User: My target is a glycosyltransferase from Enterobacteriaceae: MKNIAFIITKSEIGGAQTWVNEIANLMKDDCNVYLITSDDGWLTQSNNFHGVYIIPGVKKYFSVSAYFKLIKFLRDNKITSLVASSANAGIYARLAKLACRFNCVYVSHGWSCLYNGDDLKIFFL

My starting nanobody, numbered sequentially, is: QVQLVESGGGLVQAGGSLRLSCAASGATVGKLSITWFRQAPGKEREFVAAVYAGSSGPTYLPSVKGRFTISRDNAKNTVYLQMSSLKPEDTAVYYCGGREIEDGVVKHKYRYWGQGTQVTVSS

The predicted pose of the binder on its target:
């Protein structure tokens, strides 16, 4: 099974969080789907994730400790694809690419992008 | 050892109100995420409302939003579910489930459970 993680700054209900939950629901039978976020909330209660990891430092500003926690999680769970659903989450995802091998996808609501190795793909939602 | 104990259930007429309590011991309720569930006979357990350890606001089942309010009283180490405008379809055993976060990992969706409290809403 492929190991896919979604990283999103907040777990309170919203358009981005709803999208993440719906995609996780569609994928959960074919992939091990993980959630990475800054706090417990509406999204972290979902039954659609194989695992949930809370890193408070991803919420407000860049944190070196949050970055290394993210790296450790990606390695420990053998994450092959990381989907970032906010600007701050995208920064962490791009920086994590320096230390880990995975496909990176950035989603902007209004835009979607897929980053696979050195490729960037953008999708409208 | 973390324990959760529900109380406040009973029989009430439709349109009435009840306040359920989920009293915690062995842990500070402010460090727990607490969720109320309900289970009617022959039905699956259903999410009702949640309050979170962090800064996220509470979450409600759509059919109870506006009628039920979940809150936390750290001084009494208790989470409350204030239930108003009760309907016969709210009849169920109500459970509180709790979890804490270990090194950022949510290892169990709900690690701690109460034994439940019966709520019966008559027509």

Expert: Every structure and binding effect here is predicted, not measured.

User: What does Gly54→Arg/Gly104→Asn/Val106→Ile do to the nanobody?

Expert: It ranks worse, so the start remains the reference. In CDR2, Arg54 forms a salt bridge with target Asp39, but nearby Ser55 and Gly57 lose hydrogen bonds. In CDR3, Asn104 reaches target Lys69, while Ile106 lacks valine's packing against target Val52 and Ile54. These losses may outweigh the gains.

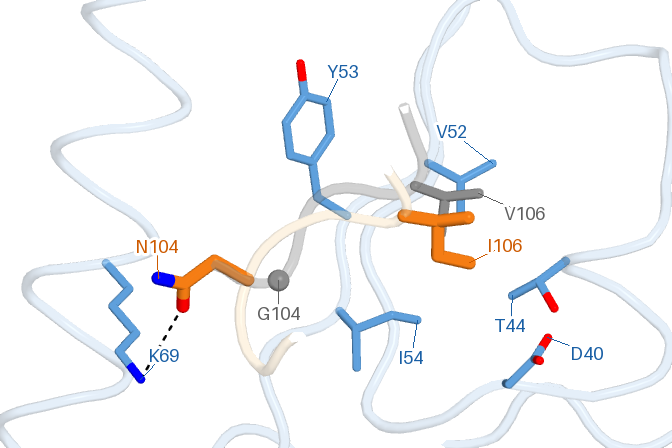
Val106→Ile and Gly104→Asn near target Val52, Ile54 and Lys69, with old side chains gray, new ones orange and target residues blue. Only one of the repeated predictions is pictured each time, with dashes for its possible hydrogen bonds; the discussion ignores those that don't recur across predictions.

User: What about Gly54→Lys/Thr59→Phe/Asp103→Phe?

Expert: Predicted affinity falls sharply, and no reliable complex emerges. Thr59 in CDR2 originally rests against target Trp42, where phenylalanine might be too bulky, but the cause cannot be traced.

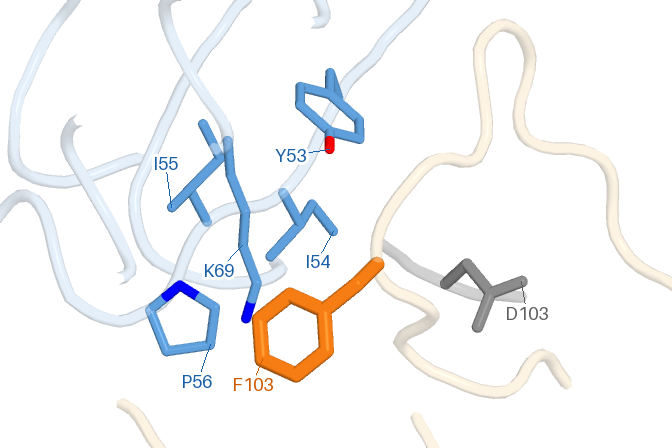
Asp103→Phe beside target Tyr53, Ile54 and Lys69.

User: And Gly54→Arg/Arg99→Thr/Gly104→Ser?

Expert: This ranks far worse, and the binder's placement is uncertain. Short, neutral threonine cannot reproduce the salt bridge from CDR3's Arg99 to target Asp40, which may contribute.

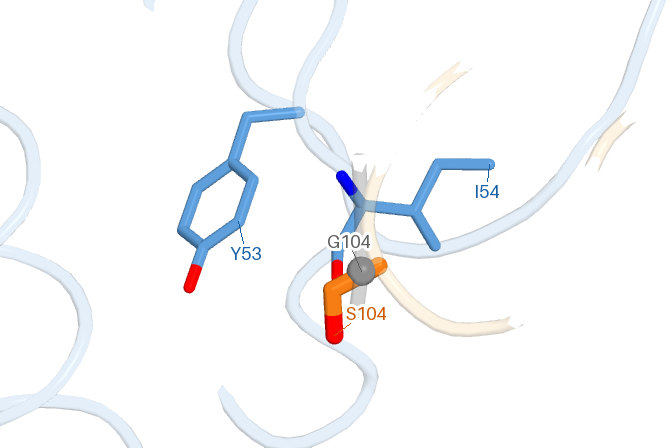
Gly104→Ser beside target Tyr53 and Ile54.

User: How does Gly57→His/Val105→Tyr/Lys109→Gln fare?

Expert: The modelled interface improves, making this the reference. Val105 lies against target Tyr53, and the larger tyrosine also reaches Phe73, plausibly a better match for this aromatic patch. His57 gives up a backbone hydrogen bond to target Glu12, and Gln109 keeps only the bond to target Ser46. The binder also shifts, bringing its framework Phe47 against target Gly41 and Trp42, so credit is hard to assign.

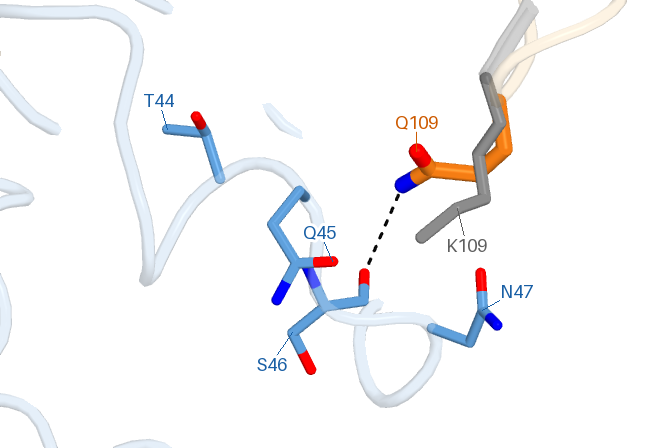
Lys109→Gln near target Gln45 and Ser46.

User: What happens with Gly54→Arg/Arg99→Tyr/Val106→Ile/His108→Asn?

Expert: Predicted affinity rises, and this becomes the reference. Tyr99 gives up arginine's salt bridge but hydrogen-bonds to target Asp40 and Thr44, packing against both and Gln45. A ring with a polar tip seems to suit this spot. Arg54's backbone bonds to target Asp40, Ile106 preserves the backbone pairing with target Val52, and Asn108 makes only glancing contact. As the binder resettles, its Tyr52 engages target Trp42. Arg54 and Ile106 also appear in the poorer first step, so context evidently matters.

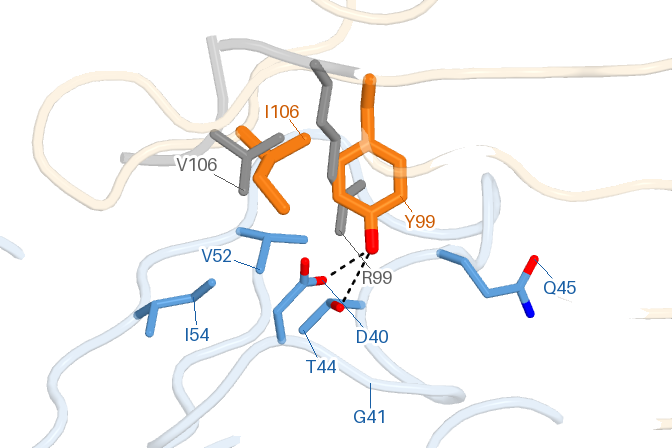
Arg99→Tyr and Val106→Ile near target Asp40, Thr44, Gln45 and Val52.

User: What about Glu102→Ile/Gly104→Asn?

Expert: The pair is predicted to be advantageous and joins the reference. Asn104 retains glycine's backbone hydrogen bond with target Ile54 and adds packing against that residue and Tyr53. Neighbouring binder Tyr105 gains a hydrogen bond to target Asn77. Position 102 has no lasting target contact either way, so its role is unexplained.

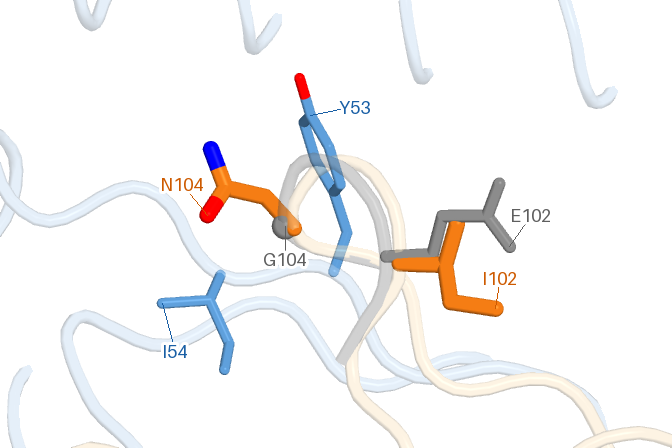
Gly104→Asn and Glu102→Ile, shown with target Tyr53 and Ile54.

User: And Tyr99→Thr/Arg111→Tyr?

Expert: The modelled interface deteriorates badly. Thr99 holds only target Gln45, apparently too short to span Asp40 and Thr44 as well. In CDR3, Tyr111 trades arginine's hydrogen bonds to target Ser46 and Asn47 for a bond to Gln45's backbone and packing on Asn47. Binder Ala53 and Arg54 also release target Asp40.

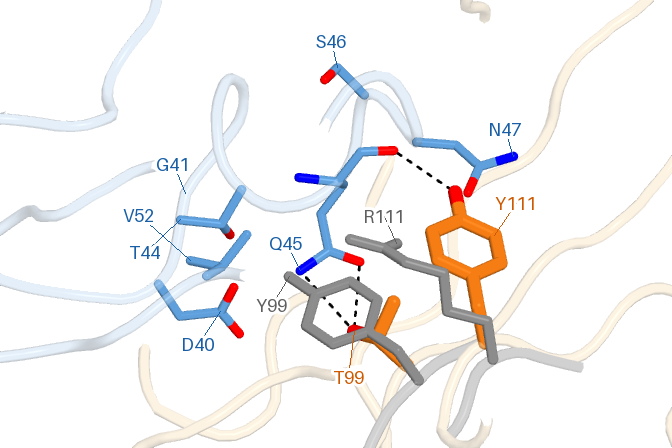
Tyr99→Thr and Arg111→Tyr near target Asp40, Thr44, Gln45 and Asn47.

User: How does Tyr52→Lys/Asp103→Tyr/Asn104→Gly compare?

Expert: It ranks much worse. Tyr52 in CDR2 covers target Asp40, Gly41, Trp42 and Gln45. Lysine keeps Asp40 and forms a salt bridge with Asp39 but abandons the rest, suggesting that charge cannot replace the ring's breadth. Gly104 loses asparagine's packing, and Tyr103 merely grazes target Ile54.

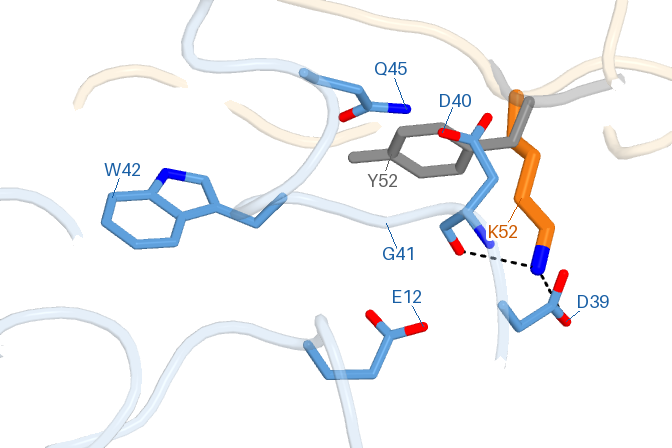
Tyr52→Lys near target Asp39, Asp40 and Trp42.

User: What does Ser33→Asp/Tyr52→Arg/Ile101→Arg do?

Expert: It is predicted to be severely damaging, with no dependable binding arrangement. Ser33 in CDR1 hydrogen-bonds to target Asp40, which could repel an aspartate. The changes also replace Tyr52's ring and Ile101, which nestles against target Asp40 and Ile54. Any of these could matter.

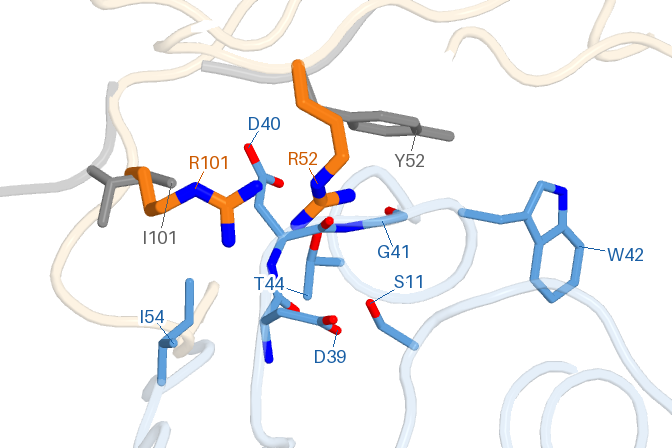
Tyr52→Arg and Ile101→Arg near target Asp40, Trp42 and Ile54, with the variant laid onto the reference's pose.

User: And Thr35→Ser/Tyr52→His/Tyr105→Phe?

Expert: Predicted affinity falls steeply. His52 loses both packing and hydrogen bonding with target Trp42. Phe105 still covers target Tyr53 and Phe73 but has no hydroxyl to bond with Asn77. Ser35, like threonine, only brushes target Gln45. Aromatic character alone appears insufficient at one or both tyrosine sites.

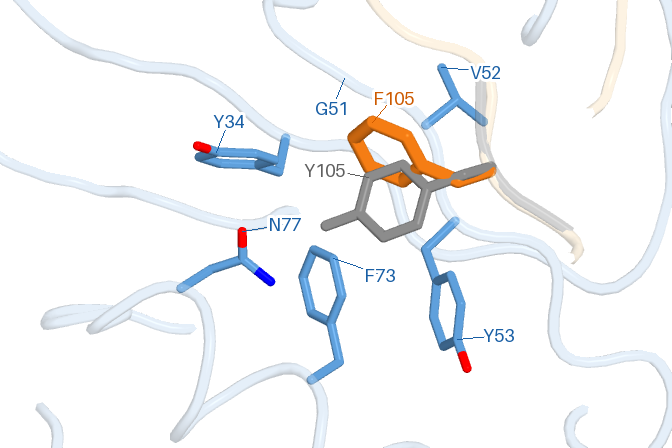
Tyr105→Phe beside target Tyr53, Phe73 and Asn77.

User: What about Tyr99→His/Asn104→Arg/Arg111→Asn?

Expert: This ranks far below the reference, and the binder moves. His99 hydrogen-bonds to target Asp40 and Gln45 but lacks tyrosine's packing. Arg104 puts a positive charge near target Lys69, probably unfavorably, and the shorter Asn111 makes no steady contact.

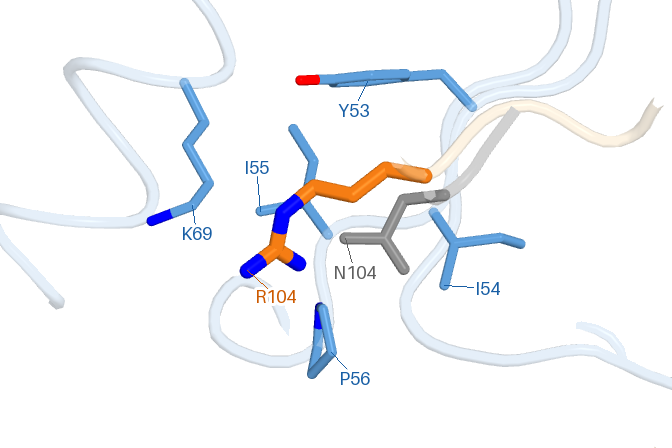
Asn104→Arg near target Tyr53, Ile54 and Lys69.

User: How does Ser55→Tyr/Thr59→Ile/Tyr105→Leu/Arg111→Ser fare?

Expert: The modelled interface deteriorates greatly. Leu105 keeps target Tyr53 but loses Val52, Phe73 and Asn77, while Ser111 drops arginine's hydrogen bonds, both plausibly for lack of reach. Ile59 loosens the contact with target Trp42, and Tyr55, like serine, only skims target Asp40.

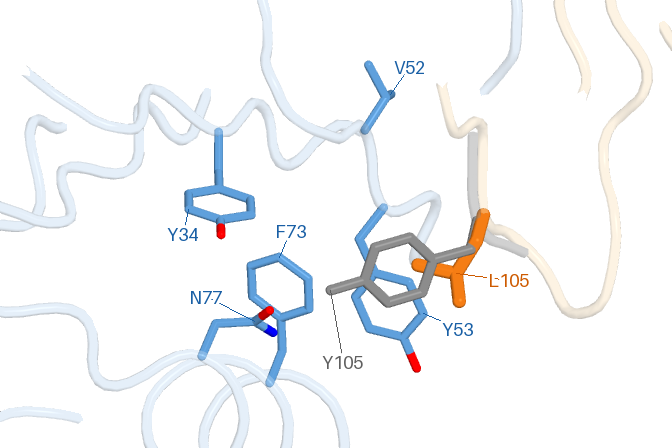
Tyr105→Leu near target Tyr53, Phe73 and Asn77.

User: And Asn104→Val/Tyr105→Met?

Expert: Predicted affinity falls a long way. Val104 loses the backbone bond with target Ile54, and Met105 leaves the aromatic patch to lie against Ile54. The binder shifts, and its Phe47 and Tyr52 lose target Trp42, suggesting that this CDR3 pair helps position the whole interface.

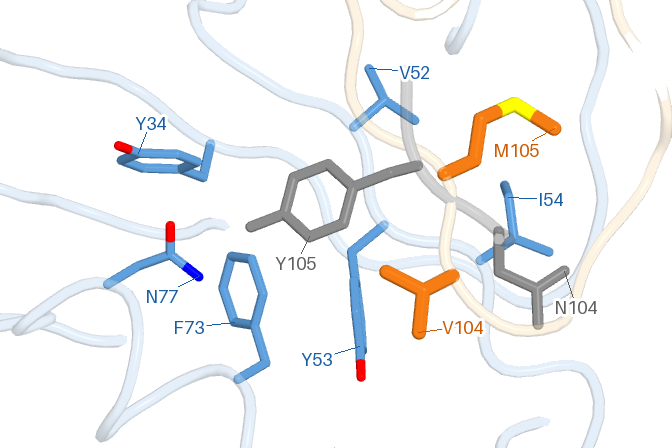
Tyr105→Met and Asn104→Val near target Tyr53, Ile54 and Phe73.

User: What happens with Tyr52→Ile/Ser55→Tyr/Asn108→Gln?

Expert: It ranks far worse and yields no trustworthy complex. Ser55 and Asn108 have only marginal contacts in the reference, so losing Tyr52's ring is the likeliest cause, though unproven.

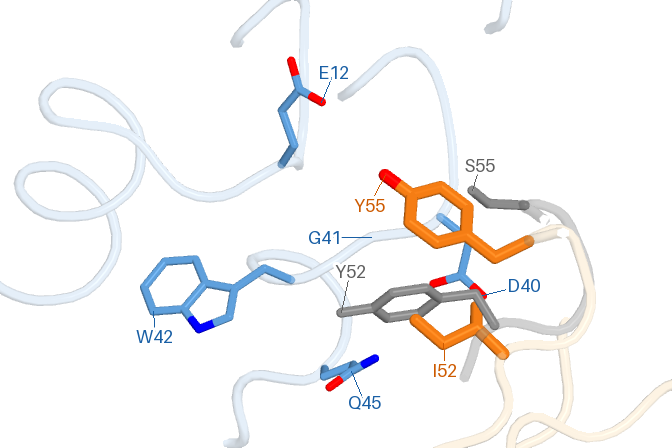
Tyr52→Ile and Ser55→Tyr near target Asp40, Trp42 and Gln45.

User: What about Thr35→Val/Tyr52→Ser?

Expert: The pair is predicted to be highly damaging. Val35 packs against target Gln45 where threonine barely reaches, but little Ser52 offers only a hydrogen bond to target Asp40 in place of tyrosine's broad coverage. Binder Ala53 and Arg54 lose their bonds to Asp40, and Thr59 leaves target Trp42.

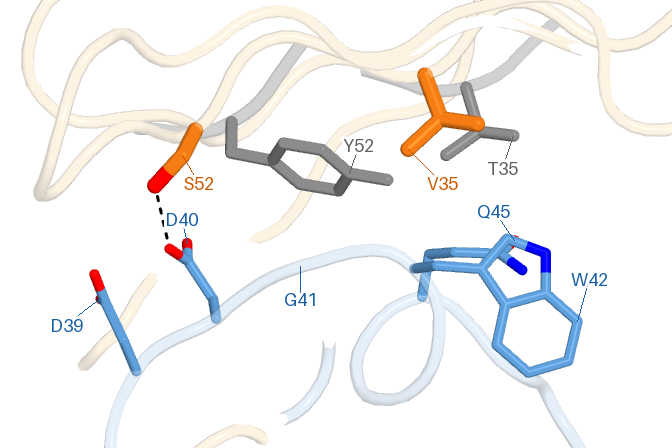
Tyr52→Ser and Thr35→Val near target Asp40, Trp42 and Gln45.

User: Which design is best overall?

Expert: The reference reached with Glu102→Ile/Gly104→Asn, which also carries Gly57→His/Val105→Tyr/Lys109→Gln and Gly54→Arg/Arg99→Tyr/Val106→Ile/His108→Asn. It ranks far better than the start, with a confidently predicted interface.

Its sequence is: QVQLVESGGGLVQAGGSLRLSCAASGATVGKLSITWFRQAPGKEREFVAAVYARSSHPTYLPSVKGRFTISRDNAKNTVYLQMSSLKPEDTAVYYCGGYEIIDNYIKNQYRYWGQGTQVTVSS

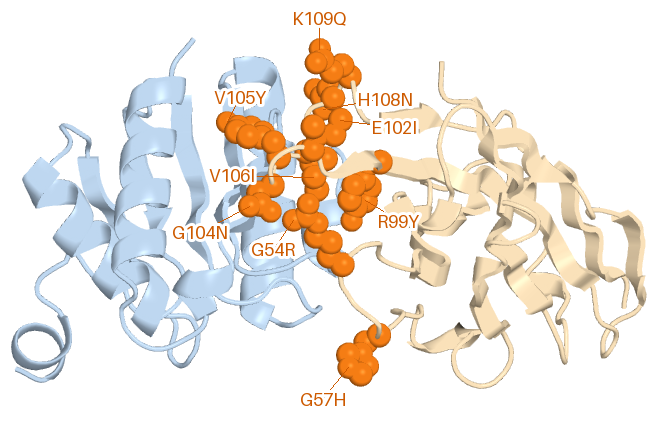
The whole final complex, with the target pale blue, the binder pale orange and side chains that differ from the start as orange spheres.

User: What does this target want from a binder?

Expert: The predictions favor tyrosines at binder positions 52, 99 and 105, combining broad packing with hydrogen bonding. Tyr52 and Tyr99 cover the target from Asp40 to Gln45, while Tyr105 lies on target Tyr53 and Phe73 and bonds to Asn77.

Around them, the models favor neutral Asn104 and hydrophobic Ile106 pairing backbones with the target's Val52–Ile54 strand, and long, polar Arg111 reaching target Ser46 and Asn47. Binder Ser33 and the backbone at 53 and 54 hold target Asp40, with Phe47, Thr59 and Ile101 adding packing.

They disfavor replacing those tyrosines, even with other rings, shortening Arg111, and probably placing like charges beside target Asp40 or Lys69. Every step combines changes, so each single-position preference remains an inference.